Interviewer: The target is a type II toxin-antitoxin system RelE/ParE family toxin from an unclassified Erythrobacter.

Target sequence: MRLVVRPSVRRDLALIWTDTANRWGIDQADAYVAAINARFGGIADFPSSYPEYRSKRAAFRKAASGEHLIFYVVTADRVEVVRVLHNRMDVDEMLG

Starting minibinder: MSKKNQAEFIILQIKELDVSSYSKSKQKEKQKFLKQGYEMIKNNASKEELFEFMKKFVKKFLQ

Structure prediction before any mutation:
Amino acid sequence: MRLVVRPSVRRDLALIWTDTANRWGIDQADAYVAAINARFGGIADFPSSYPEYRSKRAAFRKAASGEHLIFYVVTADRVEVVRVLHNRMDVDEMLG
Amino acid sequence: MSKKNQAEFIILQIKELDVSSYSKSKQKEKQKFLKQGYEMIKNNASKEELFEFMKKFVKKFLQ
Repeated sequence: MRLVVRPSVRRDLALIWTDTANRWGIDQADAYVAAINARFGGIADFPSSYPEYRSKRAAFRKAASGEHLIFYVVTADRVEVVRVLHNRMDVDEMLG
Repeated sequence: MSKKNQAEFIILQIKELDVSSYSKSKQKEKQKFLKQGYEMIKNNASKEELFEFMKKFVKKFLQ
């Protein structure tokens, strides 16, 4: 299925990469975001295979990668990645 | 993961960040960052140089 990444995810990934590089070094940060990107591929291939998540505002699906959750929605013709959030965040607040 | 992949990742995050709600001055600054990033890739900047570049971008736009 076609995959679209919303602009909000660009902010999320930039912060994840930079924080990971600051804490554990550049090579660890590269590997970490590569795993997230690989999970985007899995989501595009099997968009209904990951658990549903319902916030106060909308329904999403979530797929894990490391300590982060990838939140996405599925329409008739595409998958949209909406956010990538740390698993300890207040997801309802962050998803809005 | 190669230096090429790291550079592509960095450029993609900067390029696709939505800055339409920022001031015109900030929007122009993003374009300057993007041009600088492409030039660093052309000049074979090191992983460390690319990391410092990304840290500057994050500080200016995301924090």

All structures and binding outcomes here are computed, not measured.

What does the binder edit E16W do?

Designer: It comes out far behind the start in the prediction. E16, in binder helix 1, forms a salt bridge with target R10. Tryptophan still touches R10 but cannot offset its charge, which may explain the drop. Binder L12 and L17 also lose contacts.

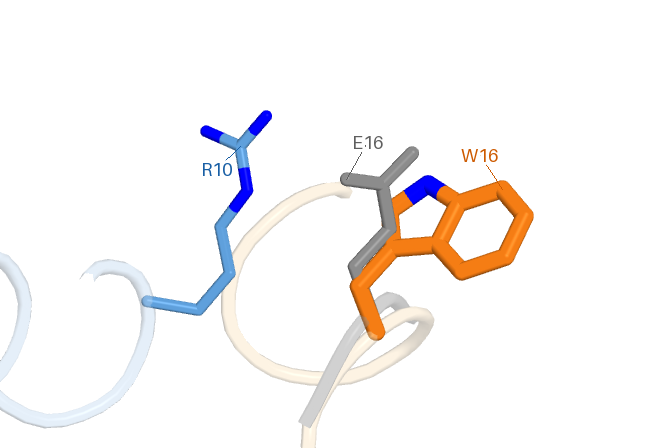
E16W beside target R10, with the old side chain gray, the new one orange and the target blue. In every panel, a dashed line is a polar contact in that particular model; the text follows the consensus of the predictions, so the two can differ.

Interviewer: What about E48K with M54S, in helix 3?

Designer: The prediction puts this candidate far behind, with no reliable bound arrangement. M54 lies against target A14 and W17, while E48 only grazes target I26. Losing methionine's nonpolar bulk seems the likelier cause, though the edits aren't separated.

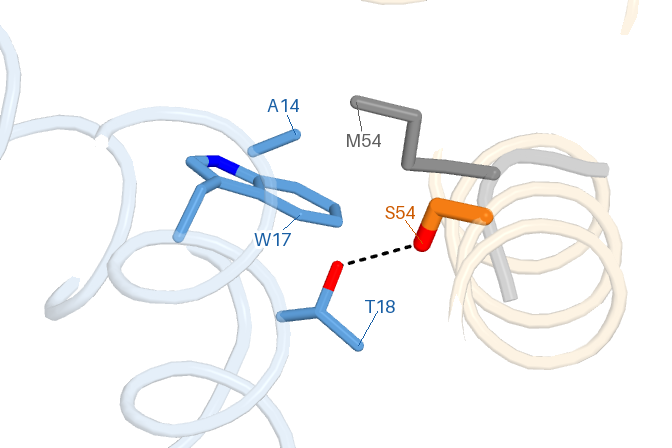
M54S with target A14, W17 and T18.

Interviewer: And L12V, in helix 1?

Designer: It comes out behind. Valine rests against target R10 just as leucine does, so the contacts don't explain the loss.

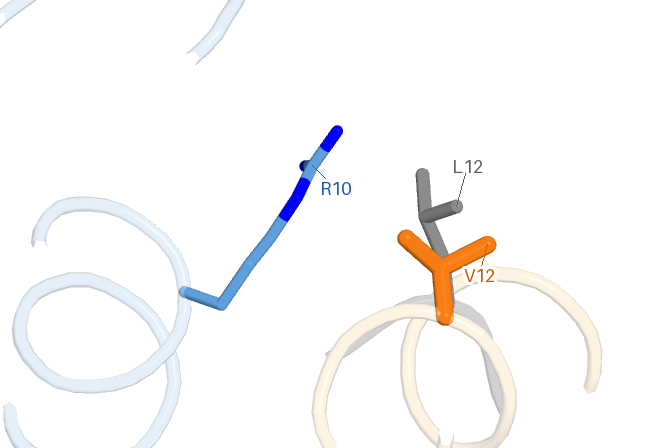
L12V next to target R10.

Interviewer: How does L12Y fare with E48I?

Designer: Far behind the start, with no convincing placement. A larger aromatic replaces the leucine against target R10, and a charge disappears near target I26. Either could be responsible.

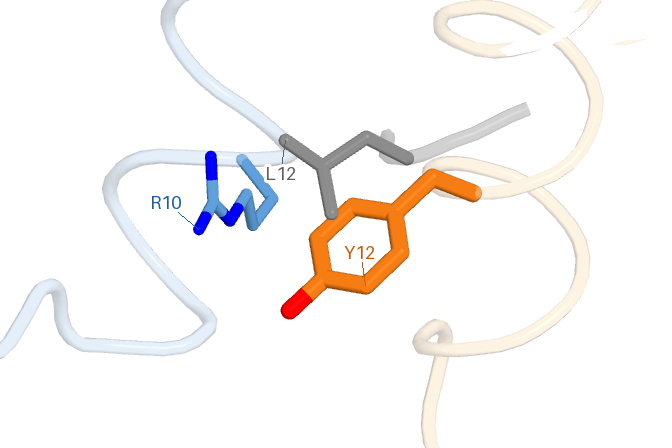
L12Y beside target R10.

Interviewer: What happens with F9P and E48N?

Designer: They fall behind in the prediction. F9, in helix 1, covers target L13, W17 and V33, whereas proline makes no lasting contact and may distort the helix. Position 48 still just brushes target I26.

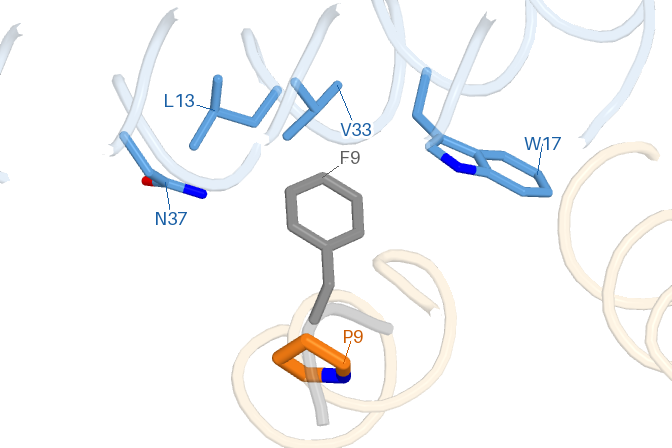
F9P with target L13, W17, V33 and N37.

Interviewer: And F9W with V58T?

Designer: That candidate lands far behind, without a dependable pose. Tryptophan may crowd the patch phenylalanine occupies, or polar threonine may suit helix 3's contact with target T18 less well than valine.

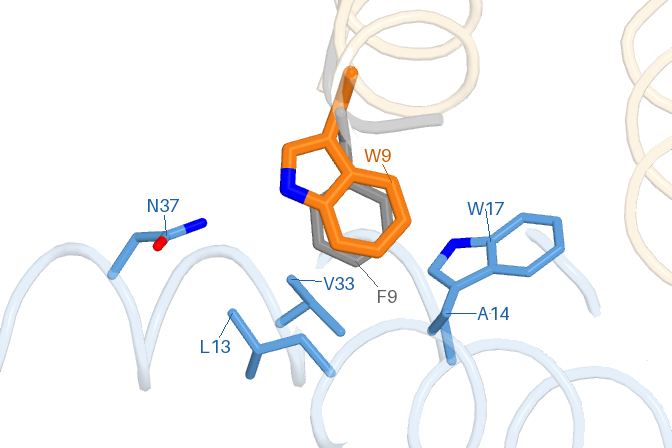
F9W among target L13, A14, W17, V33 and N37.

Interviewer: What does I10M do in helix 1?

Designer: It trails the start by a wide predicted margin. Isoleucine sits against target W17, but flexible methionine finds no steady partner. The salt bridge to target R10 and a contact with R11 also go, suggesting isoleucine helps seat the helix.

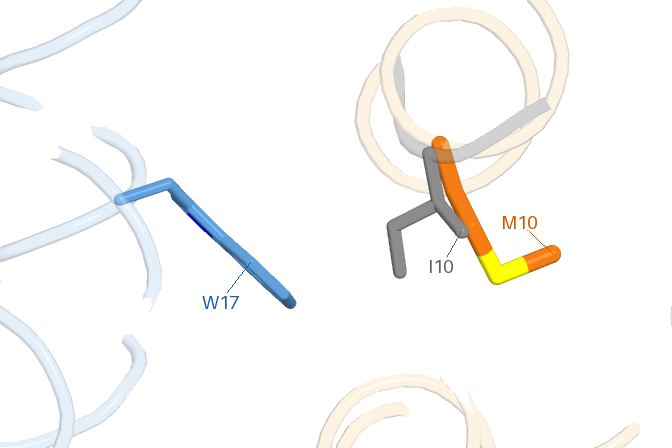
I10M beside target W17.

Interviewer: How about K47R, in helix 3?

Designer: It comes out ahead in the prediction and becomes the current lead. Lysine touches target I26 and pairs with D27; arginine forms salt bridges with both D27 and D30. Its broad charged tip probably spans these target acids better.

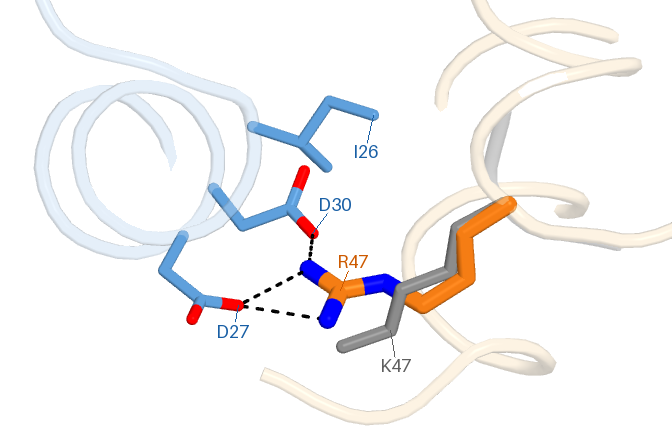
K47R with target I26, D27 and D30.

Interviewer: What if F9L and L17I are added?

Designer: The candidate moves ahead, and both edits carry forward. Binder I17, in a loop, reaches target R10 as well as R11. L9 gives up phenylalanine's contacts, while binder Q6 leaves target W17 for V33, A34 and a hydrogen bond to N37. Those gains may outweigh the losses, but neither edit can be credited alone.

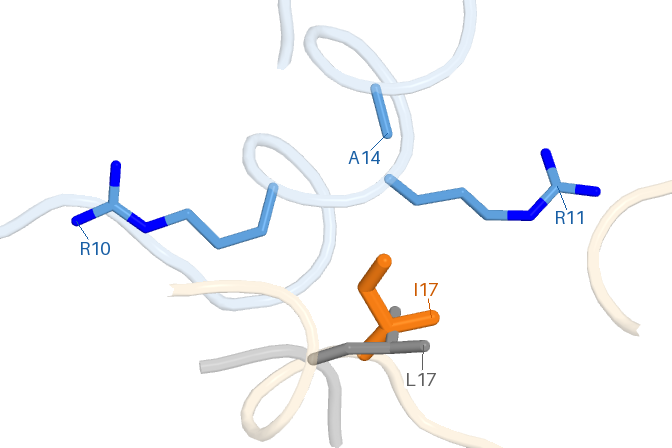
L17I with target R10, R11 and A14.

Interviewer: And M54Q with K55Y, in helix 3?

Designer: They come out far behind the current lead, with no trustworthy pose. Glutamine brings a polar amide to the spot facing target A14 and W17, plausibly a poor match. K55 only skims target T18 and N22, though tyrosine's bulk could also interfere.

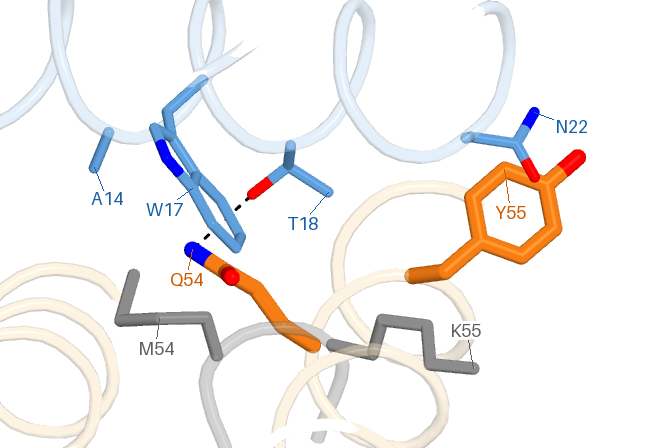
M54Q and K55Y with target A14, W17, T18 and N22.

Interviewer: What about M54A alone?

Designer: The prediction again falls far behind and cannot place the binder reliably. This isolates position 54: alanine is presumably too small to fill methionine's space against target A14 and W17.

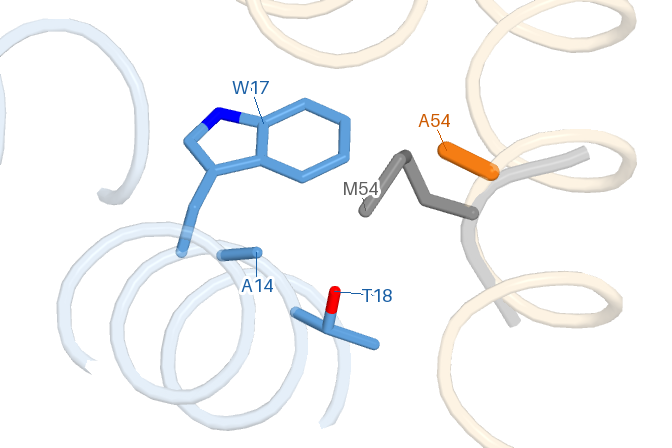
M54A facing target A14, W17 and T18.

Interviewer: How do I17V and F51H fare?

Designer: About level, so the current lead stays. Valine keeps the loop's contacts with target R10 and R11. In helix 3, histidine preserves phenylalanine's contacts with target W17, A21, N22 and I26, suggesting another flat ring fits. It adds a hydrogen bond to N22, yet the pair brings no net gain.

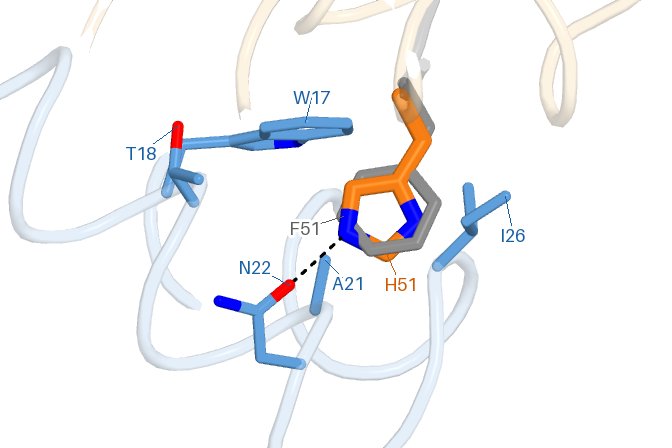
F51H among target W17, T18, A21, N22 and I26.

Interviewer: And Q13L with E16Q, in helix 1?

Designer: This pair comes out behind. Binder Q13's hydrogen bond to target R10 is lost, and the leucine meets target W17 instead. Q16 trades the salt bridge with R10 for a hydrogen bond, and binder Q6 loses its recent gains. Poorer polar pairing around R10 may contribute.

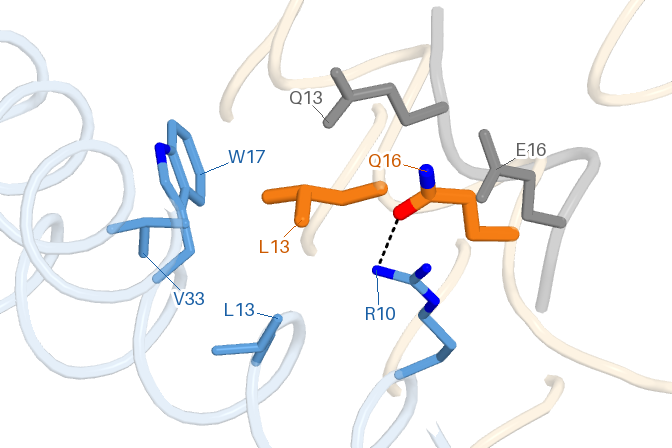
E16Q and Q13L with target R10, L13, W17 and V33, the old binder laid onto the new pose.

Interviewer: What comes of Q13S with V58A?

Designer: It drops far behind, and no clear bound arrangement emerges. Serine may be too short to reach target R10 as glutamine does, and alanine may leave a gap where V58 meets target L15 and T18.

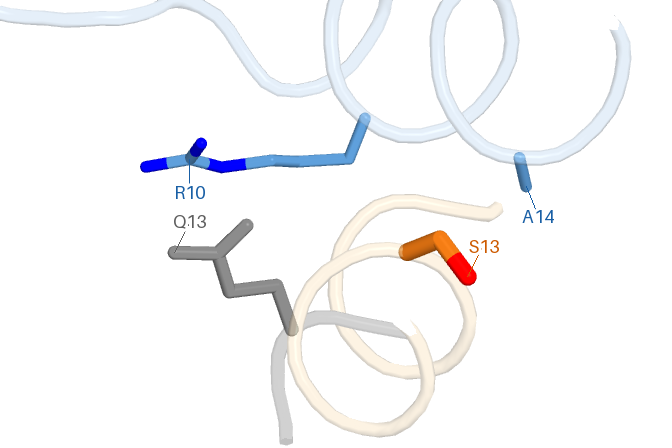
Q13S with target R10 and A14, the variant laid onto the earlier design's pose.

Interviewer: And Q13N with M54L?

Designer: The prediction puts this candidate ahead, making it the current lead. Asparagine touches target R10 without the hydrogen bond, and leucine keeps target W17 but not A14. The contacts don't explain the gain, and either edit could supply it. Leucine does retain the nonpolar bulk position 54 seems to need.

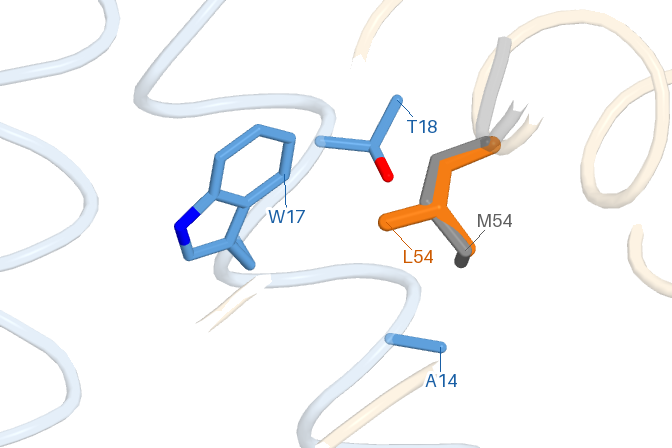
M54L with target A14, W17 and T18.

Interviewer: What do F51V and K55G do?

Designer: They come out far behind, with no credible placement. Valine probably cannot cover target W17, A21, N22 and I26 as a ring does. K55 makes little contact, but glycine may loosen helix 3.

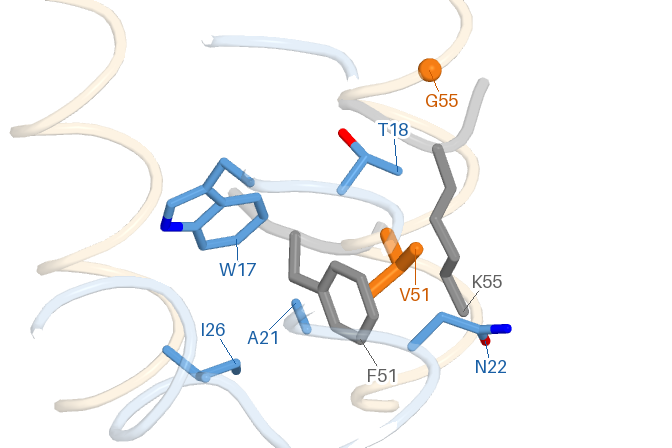
F51V and K55G with target W17, T18, A21, N22 and I26.

Interviewer: How about E16D?

Designer: It is roughly even in the prediction and isn't kept. The shorter aspartate loses the salt bridge and only grazes target P7 and R10. That bridge therefore seems dispensable here, although negative charge near R10 may still help.

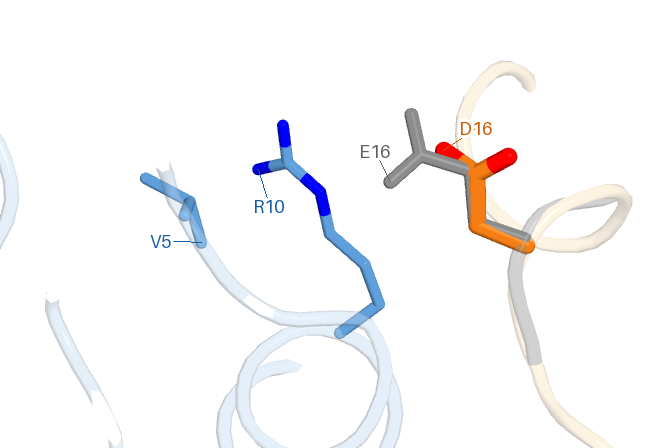
E16D with target V5 and R10.

Interviewer: Which design is best overall?

Designer: The one carrying F9L, Q13N, L17I, K47R and M54L. It comes out far ahead of the start in the prediction, with a confidently modelled interface.

Its sequence: MSKKNQAELIILNIKEIDVSSYSKSKQKEKQKFLKQGYEMIKNNASREELFEFLKKFVKKFLQ

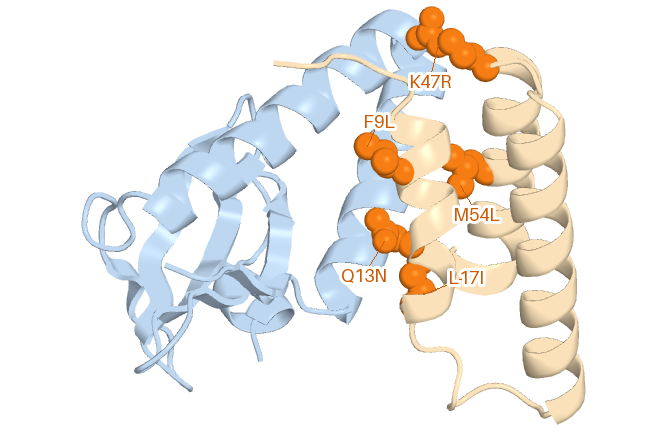
The final complex, with the target pale blue, the binder pale orange and side chains that differ from the start as orange spheres.

Interviewer: What does this target want from a binder?

Designer: The predictions favor nonpolar cover around target W17: isoleucine at binder position 10, leucine or methionine at 54, and a flat ring at 51. Binder V58 and L62 extend that surface to target T18, L15 and R11.

Around it, they favor arginine at binder 47 for target D27 and D30, an acid at binder 16 near target R10, and a branched nonpolar residue at binder 17 against target R10 and R11. Amides also feature, with binder Q6 bonding to target D30 and N37, and binder N13 touching target R10.

On the binder, they argue against small or polar residues at 54, methionine at 10, tryptophan at 16 and valine at 12. Proline or tryptophan at 9, losing the ring at 51 and replacing V58 also look risky, though that evidence comes only from paired edits.